# Side-chain substitutions in a minibinder for NADH-quinone oxidoreductase subunit 2

The target is NADH-quinone oxidoreductase subunit 2 from Thermus thermophilus.

Target sequence: GFFDDKQDFLEETFAKYPPEGRRAAIMPLLRRVQQEEGWIRPERIEEIARLVGTTPTEVMGVASFYSYYQFVPTGKYHLQVCATLSCKLAGAEELWDYLTETLGIGPGEVTPDGLFSVQKVECLGSCHTAPVIQVNDEPYVECVTRARLEALLAGLRAGKRLEEIELPGKCGHHVHEVEV

Starting binder: PNELSRDVRKWLLLMLSYMQQEEQYFDEDLQKAIREAKQKLEEKGESITKEELLEILRKLIDALEKADRPESKEMRMKAIIKFKRVLNRLKNN

Folding the sequences together gives this model.
């Protein structure tokens, strides 16, 4: 299974919880699966249930509560472009067209290298910093121009963490309002 | 048989079983939709087609959007989002 070569990780994770609280480990196990495989396939739900000592239904309940966990294949970086009216007025449709053309994929597709998938989403968020892209469940990437998008994609291809990627230009009077 | 369709079927069974644990918070139409979807998935097994899965997903989304009991609003909204993502991925594959 996925965790067969991760015994040190399992031991460290379970050590953080008393035996009667082992169900709390469901979250770190799910996160590790999605970080490496990009989504939570059904056999991983069953594997985690066995490791934690609970039912697959309980693990599914935990996984389903959080929007981060994906249950169909996505790219390692799932790029969510805000499609609310305010974002559309700020140029989100042009950004979407450029993104899909640049990556060579549309909704429901994954790039051949497995790195990217794309989705339009209805965002209840940072309208004053539109257009907005969210990578997986990370803080929003705001004021996205073509230049900022290109730098974002290049950094992700290089394996950089989102906060390590230098994005050109400035975004008004604040950088990460969503973090608050 | 499509590998994605097989995974979607397995996921639906797990998700619907989870939702049934909370069925006391759903209206009768939603409870019936969940029961019928689960029955169809079990009856067809591995022979279920992509189009049958899409129809199941559409019916579930419709029933979820029509339900109005406040006790389950957050769960229903999260479920709708996940079902729509699965529907879109399956439809485009």
């Amino acid at each position: 299974g996925f965790f067969d070569d991760k015994q040190d990780f399992l031991e460290e994770t379970f050590a953080k919880y008393p035996p009667e609280g082992r169900r709390a480990a469901i979250m770190p196990l799910l996160r590790r699966v999605q970080q490496e495989e990009g989504w939570i396939r059904p056999e991983r739900i069953e594997e985690i249930a066995r490791l934690v000592g609970t039912t697959p239904t309980e693990v599914m309940g935990v996984a389903s509560f959080y929007s981060y966990y994906q249950f169909v294949p996505t790219g390692k970086y799932h790029l969510q472009v805000c499609a609310t009216l305010s974002c559309k007025l700020a140029g989100a449709e042009e950004l979407w067209d450029y993104l899909t053309e640049t990556l060579g994929i549309g909704p429901g597709e994954v790039t051949p290298d497995g790195l990217f998938s794309v989705q339009k989403v209805e965002c209840l968020g940072s309208c004053h910093t539109a257009p907005v892209i969210q990578v997986n469940d990370e803080p929003y990437v705001e004021c996205v121009t073509r230049a900022r998008l290109e730098a974002l994609l290049a950094g992700l291809r290089a394996g950089k963490r989102l906060e390590e990627i230098e994005l050109p230009g400035k975004c008004g009077h604040h950088v990460h309002e969503v973090e608050v | 048989p499509n590998e994605l369709s097989r995974d979607v079927r397995k996921w639906l069974l797990l998700m619907l079983s989870y939702m049934q644990q909370e069925e006391q918070y759903f209206d009768e139409d939603l409870q019936k939709a969940i029961r019928e979807a689960k029955q169809k998935l079990e009856e067809k097994g591995e022979s279920i087609t992509k189009e049958e899965l899409l129809e199941i997903l559409r019916k579930l989304i419709d029933a979820l959007e029509k339900a109005d009991r406040p006790e389950s609003k957050e769960m229903r909204m999260k479920a709708i989002i996940k079902f729509k993502r699965v529907l879109n991925r399956l439809k485009n594959n």

All structures and effects on binding described here are predicted by a computer model, not measured in a laboratory.

## 1. Positions 77 and 86

Changing the binder's M to K at position 77 and V to A at position 86 is expected to make little difference. On helix 4, the lysine just grazes target E122, while the smaller alanine gives up most of the packing against target V72. New contacts with target P107 and G108 may compensate. The starting binder remains the parent, the best design so far and the basis for the next.

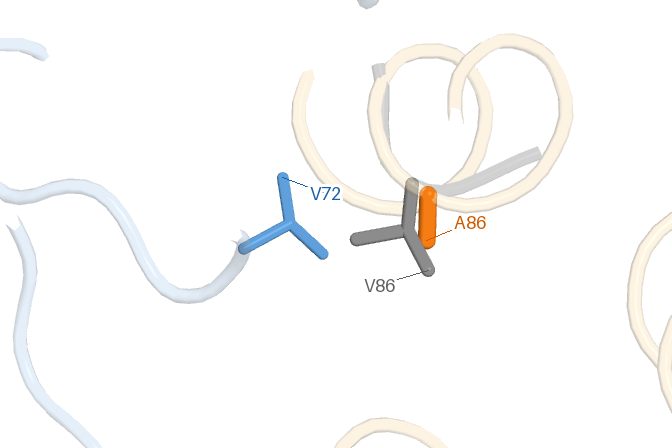
V to A at position 86 near target V72, with the old binder overlaid on the new pose, the old side chain gray, the new one orange and the target blue. Throughout, dashed lines are the polar contacts of just the one model drawn; the description keeps to bonds found in a majority of the models.

## 2. Positions 7 and 85

D to Q at position 7 with R to Q at position 85 is expected to be neutral. Binder Q7 hydrogen-bonds to target E43, removing a close pairing of negative charges. Position 85 trades a hydrogen bond to the target's S67 backbone for one to Q119. The parent stays.

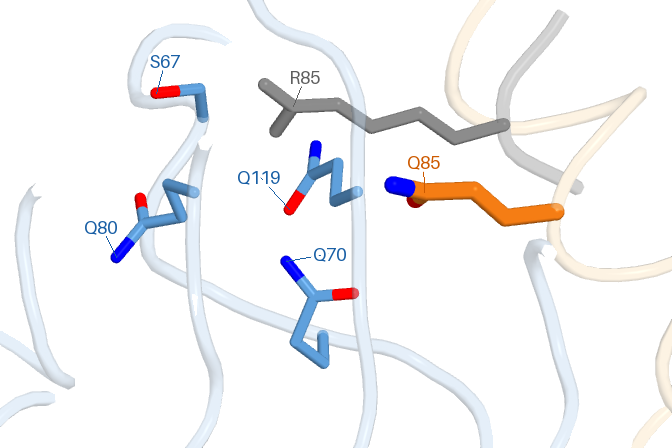
R to Q at position 85, with target S67, Q70, Q80 and Q119.

## 3. Positions 4 and 92

With L to F at position 4 and N to F at position 92, predicted binding is about the same. The first ring reaches target W39 and V72 as well as P73. The second lies against target E109 but loses asparagine's hydrogen bond to the P107 backbone. Neither is kept.

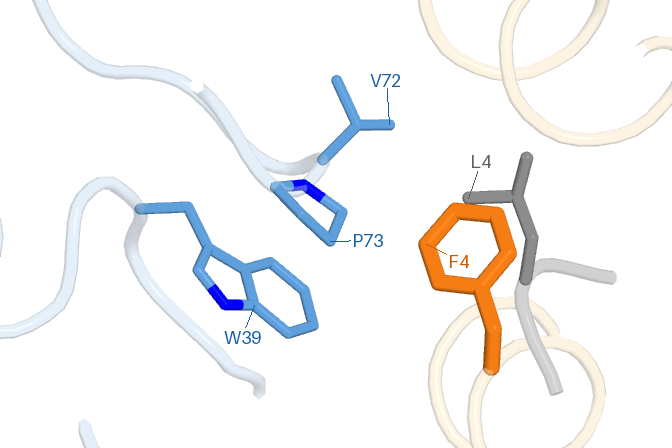
L to F at position 4, with target W39, V72 and P73.

## 4. Positions 4 and 82

Pairing L to W at position 4 with K to T at position 82 is expected to hurt greatly. In the parent, L4 touches target P73, while K82 rests against target S64 and F71 and hydrogen-bonds to the Y66 and Y69 backbones. Threonine may be too short to do this, but the design cannot be placed reliably, and tryptophan could share the blame. The parent stands.

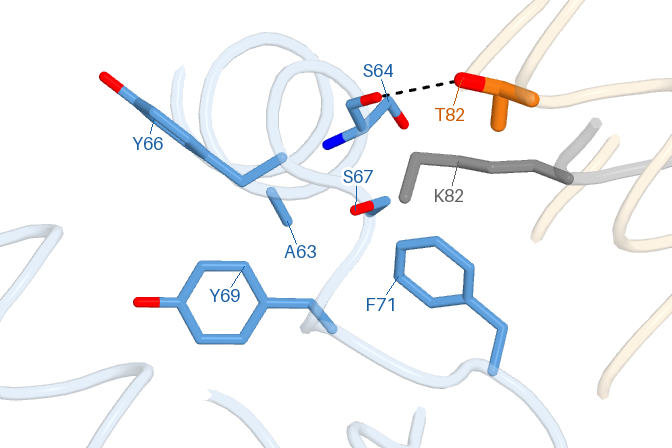
K to T at position 82, with target S64, Y66, Y69 and F71.

## 5. Positions 15 and 78

M to S at position 15 and K to F at position 78 are together expected to hurt badly. The bound arrangement is uncertain, so the parent supplies the clues. Serine probably cannot replace methionine's packing against target M60 and S64, and a phenyl ring cannot donate lysine's hydrogen bond to the target's F65 backbone. Both are dropped.

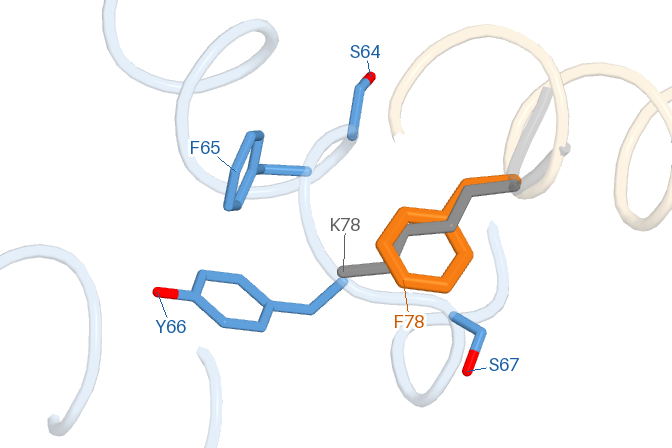
K to F at position 78 near target S64 through S67, with the old binder overlaid on the new pose.

## 6. Positions 10 and 21

Substituting K to D at position 10 and Q to K at position 21 is expected to hurt severely. The original helix 1 residues touch target P42 and T57, respectively, and no dependable placement emerges for their replacements. Aspartate might be repelled by nearby target E43, although neither substitution is tested alone. The parent is unchanged.

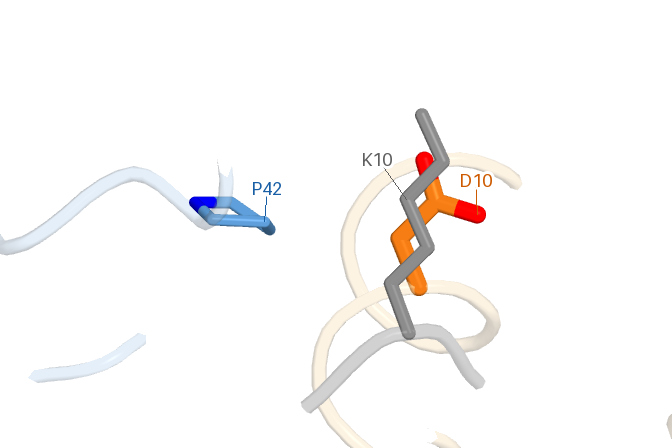
K to D at position 10, with target P42.

## 7. Positions 7, 14 and 85

Combining D to M at position 7, L to W at position 14 and R to T at position 85 is expected to hurt greatly. Methionine preserves packing against target W39 and P42. Tryptophan spreads beyond leucine's patch of target P42, I45 and M60, while binder M15 loses contact with M60, possibly through crowding. Threonine forfeits arginine's contacts with target S67 and Q119. Despite new salt bridges elsewhere, the design is set aside.

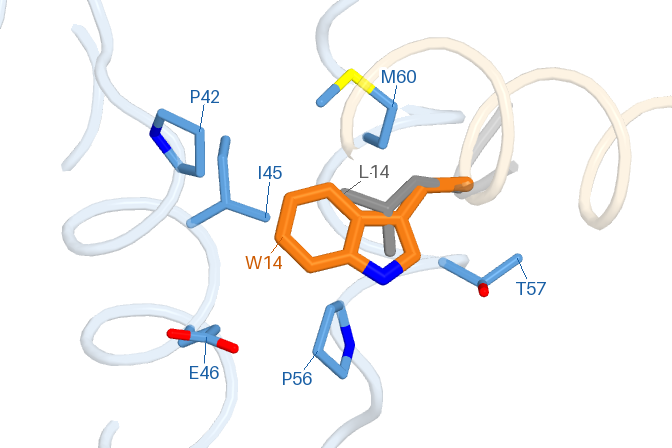
L to W at position 14, with target P42, I45, E46, P56, T57 and M60.

## 8. Positions 7, 81 and 89

Combining D to N at position 7, I to Q at position 81 and R to A at position 89 is expected to help greatly. Asparagine still packs against target W39 and P42, without a negative charge near E43. Glutamine lightly touches target S67, Q119, V121 and E122, where isoleucine had no steady partner.

Alanine stays against target V72 and G108, and binder R85 takes over the hydrogen bond to the target's P73 backbone. Charge relief and this rearrangement may both contribute, but their effects cannot be separated. This design becomes the parent.

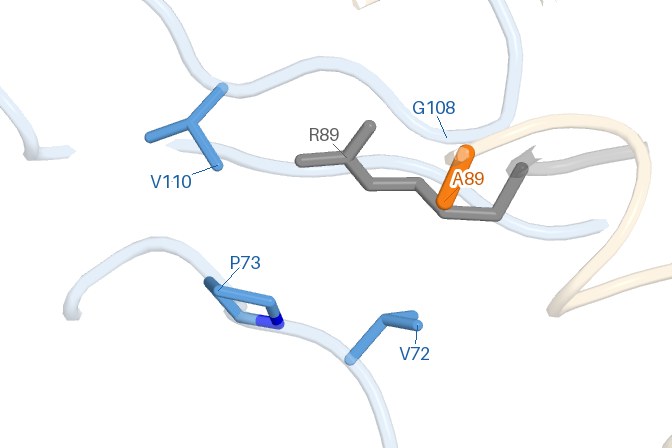
R to A at position 89, with target V72, P73, G108 and V110.

## 9. Positions 8, 15 and 85

Together, V to L at position 8, M to L at position 15 and R to S at position 85 are expected to hurt badly. Position 8 remains marginal to the interface. Binder L15 reaches target M60 but no longer S64. Serine loses arginine's hydrogen bonds to target Q70 and the P73 backbone, plausibly for lack of reach. None is carried forward.

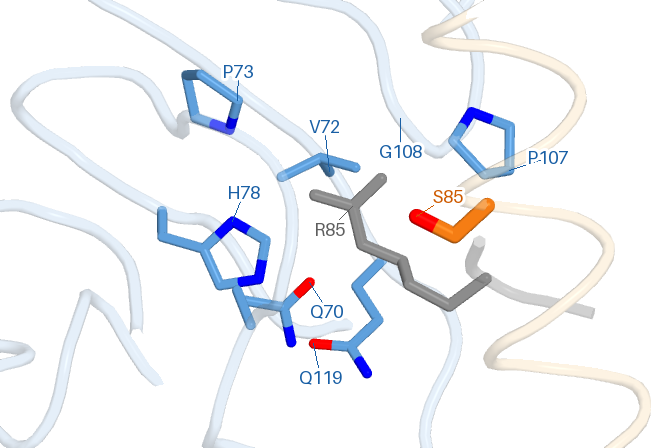
R to S at position 85, with target Q70, V72, P73 and Q119.

## 10. Positions 85, 86 and 93

The set of R to F at position 85, V to I at position 86 and N to Y at position 93 is expected to hurt. Phenylalanine packs broadly and isoleucine adds target F71, but arginine's hydrogen bonds disappear, as does asparagine's to the target's G108 backbone. Extra packing apparently fails to repay these polar losses, and the parent stays.

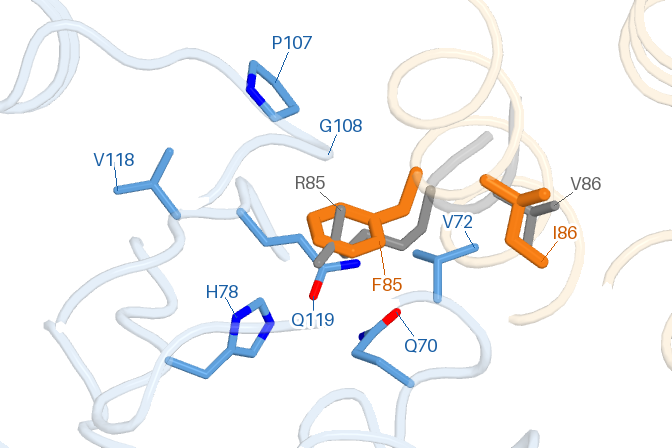
R to F at position 85 and V to I at position 86, with target Q70, V72, H78, P107 and Q119.

## 11. Positions 7 and 74

N to W at position 7 with E to Y at position 74 is expected to hurt. Tryptophan adds target P73 to the existing W39 and P42 contacts, and tyrosine settles against target F65, which glutamate only brushed. These gains do not explain the outcome. Neither substitution is kept.

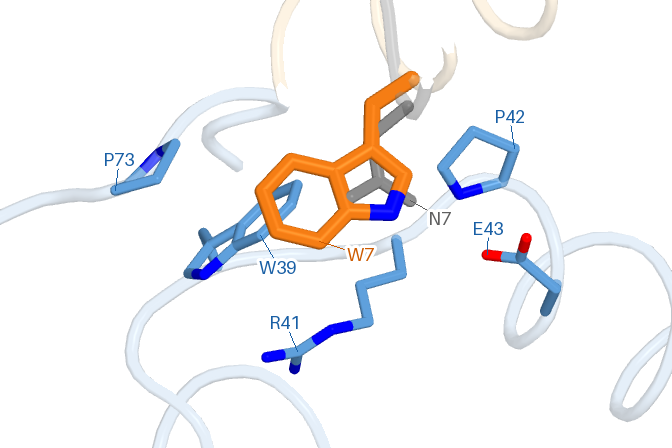
N to W at position 7, with target W39, P42, E43 and P73.

## 12. Positions 4 and 89

Changing L to I at position 4 and A to R at position 89 is expected to hurt severely. Position 4 shifts from target V72 to P73. The restored arginine touches target V72 and G108, as alanine does, while binder R85 loses its packing against V72. The two arginines may compete for space, though isoleucine could also matter. The parent stands.

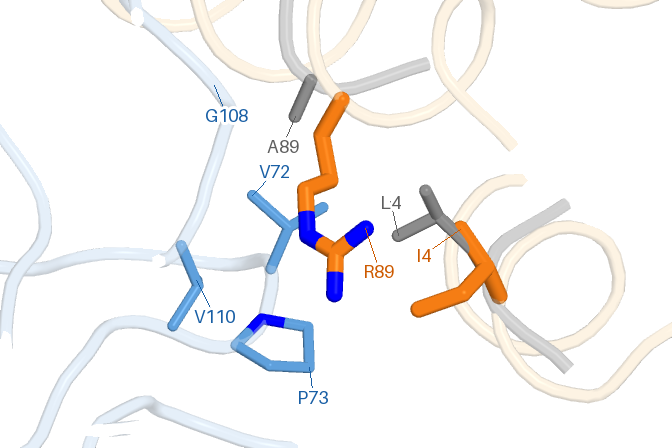
A to R at position 89 and L to I at position 4, with target V72, P73, G108 and V110.

## 13. Positions 11 and 85

W to F at position 11 with R to Q at position 85 is expected to help slightly. The smaller ring still meets target M60 and F71. Glutamine stays against target Q119 and hydrogen-bonds to the V118 backbone, replacing arginine's bonds to Q70 and P73. Either substitution could supply the gain, and both enter the new parent.

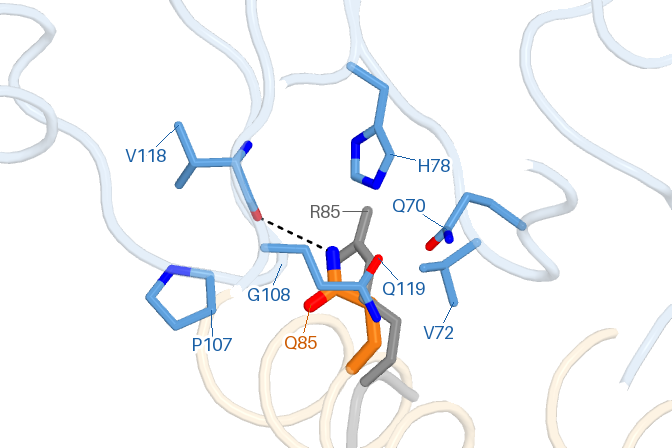
R to Q at position 85, with target Q70, V72, V118 and Q119.

## 14. Position 89

On its own, A to V at position 89 is expected to hurt. Both residues touch target V72 and G108, so the contacts offer no clear cause. Valine branches close to the backbone, which may suit this helical site poorly. Alanine is retained.

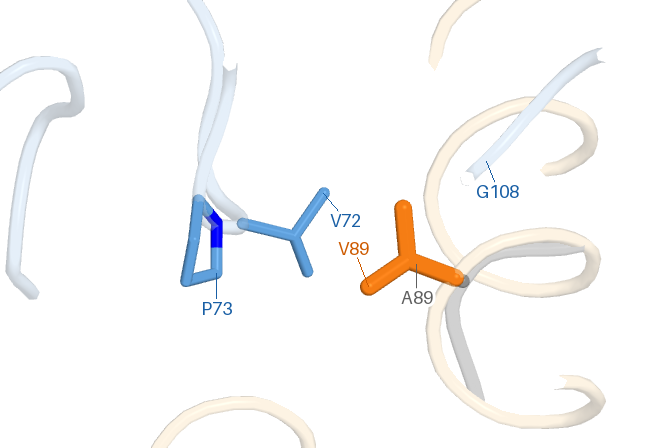
A to V at position 89, with target V72, P73 and G108.

## 15. Position 89

A to H at position 89 is expected to leave binding essentially unchanged. Histidine adds packing against target P73 and a hydrogen bond to the G108 backbone, perhaps offset by losses elsewhere, including binder K10's salt bridge to target E43. Size alone therefore seems not to govern this position. The parent keeps alanine.

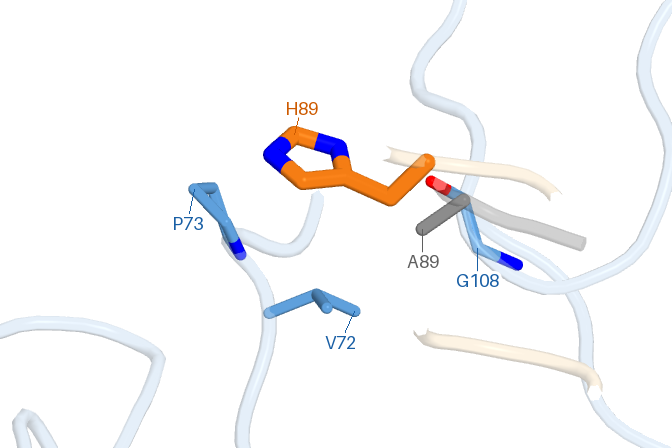
A to H at position 89, with target V72, P73 and G108.

## 16. Position 82

The single substitution K to H at position 82 is expected to help slightly. Histidine retains packing against target S64 and F71 and the hydrogen bond to the Y66 backbone. It exchanges the bond to the target's Y69 backbone for one to that of S64, and also touches S67. A compact polar ring may fit this pocket better than flexible lysine, and it is carried forward.

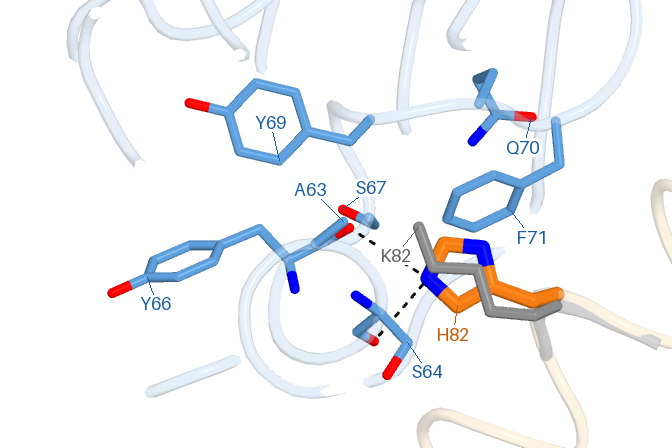
K to H at position 82, with target S64, Y66, S67, Y69 and F71.

## 17. Positions 7, 10 and 85

Jointly, N to Y at position 7, K to L at position 10 and Q to R at position 85 are expected to hurt. The first two keep their packing partners. Arginine trades the bond to the target's V118 backbone for bonds to S67, Q80 and Q119. Meanwhile, binder Q81 loses packing against target V121 and its bond to the E122 backbone, and binder Y18 leaves target T57. These losses may outweigh the gains, and the parent stays.

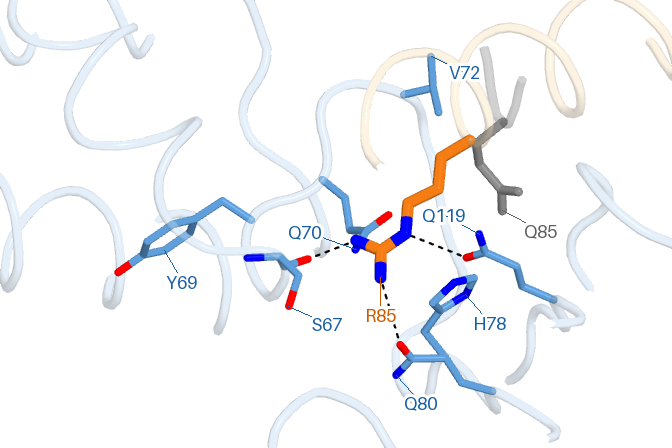
Q to R at position 85, with target S67, Q70, Q80 and Q119.

## What this target wants from a binder

Design 16 is the best overall, with far better predicted binding than the start. It carries N7, F11, Q81, H82, Q85 and A89.

Final sequence: PNELSRNVRKFLLLMLSYMQQEEQYFDEDLQKAIREAKQKLEEKGESITKEELLEILRKLIDALEKADRPESKEMRMKAIQHFKQVLNALKNN

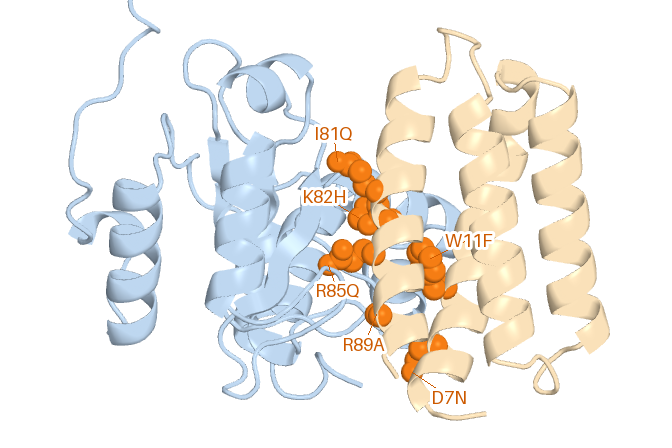
The final complex, with the target pale blue, the binder pale orange and side chains that differ from the start as orange spheres.

On binder helix 1, the predictions favor hydrophobic F11, L14 and M15 around target M60, with K10 against target P42 and Y18 and Q21 against target T57. At position 7, beside target W39 and P42, they lean toward a modest, neutral polar side chain.

On binder helix 4, they favor polar side chains that both pack and reach the target's backbone: H82 to target S64 and Y66, Q81 to target E122, and Q85 to target V118. Binder K78 covers target F65, and V86 and A89 meet target V72. Histidine serves about as well as alanine at position 89.

The predictions argue directly against valine at position 89. Less certainly, because these substitutions come in groups, they disfavor arginine at 89, serine, threonine or phenylalanine at 85, threonine at 82, large rings at 7 or 14, and replacing the binder's K10, M15 or K78. Added contacts alone do not reliably improve predicted binding.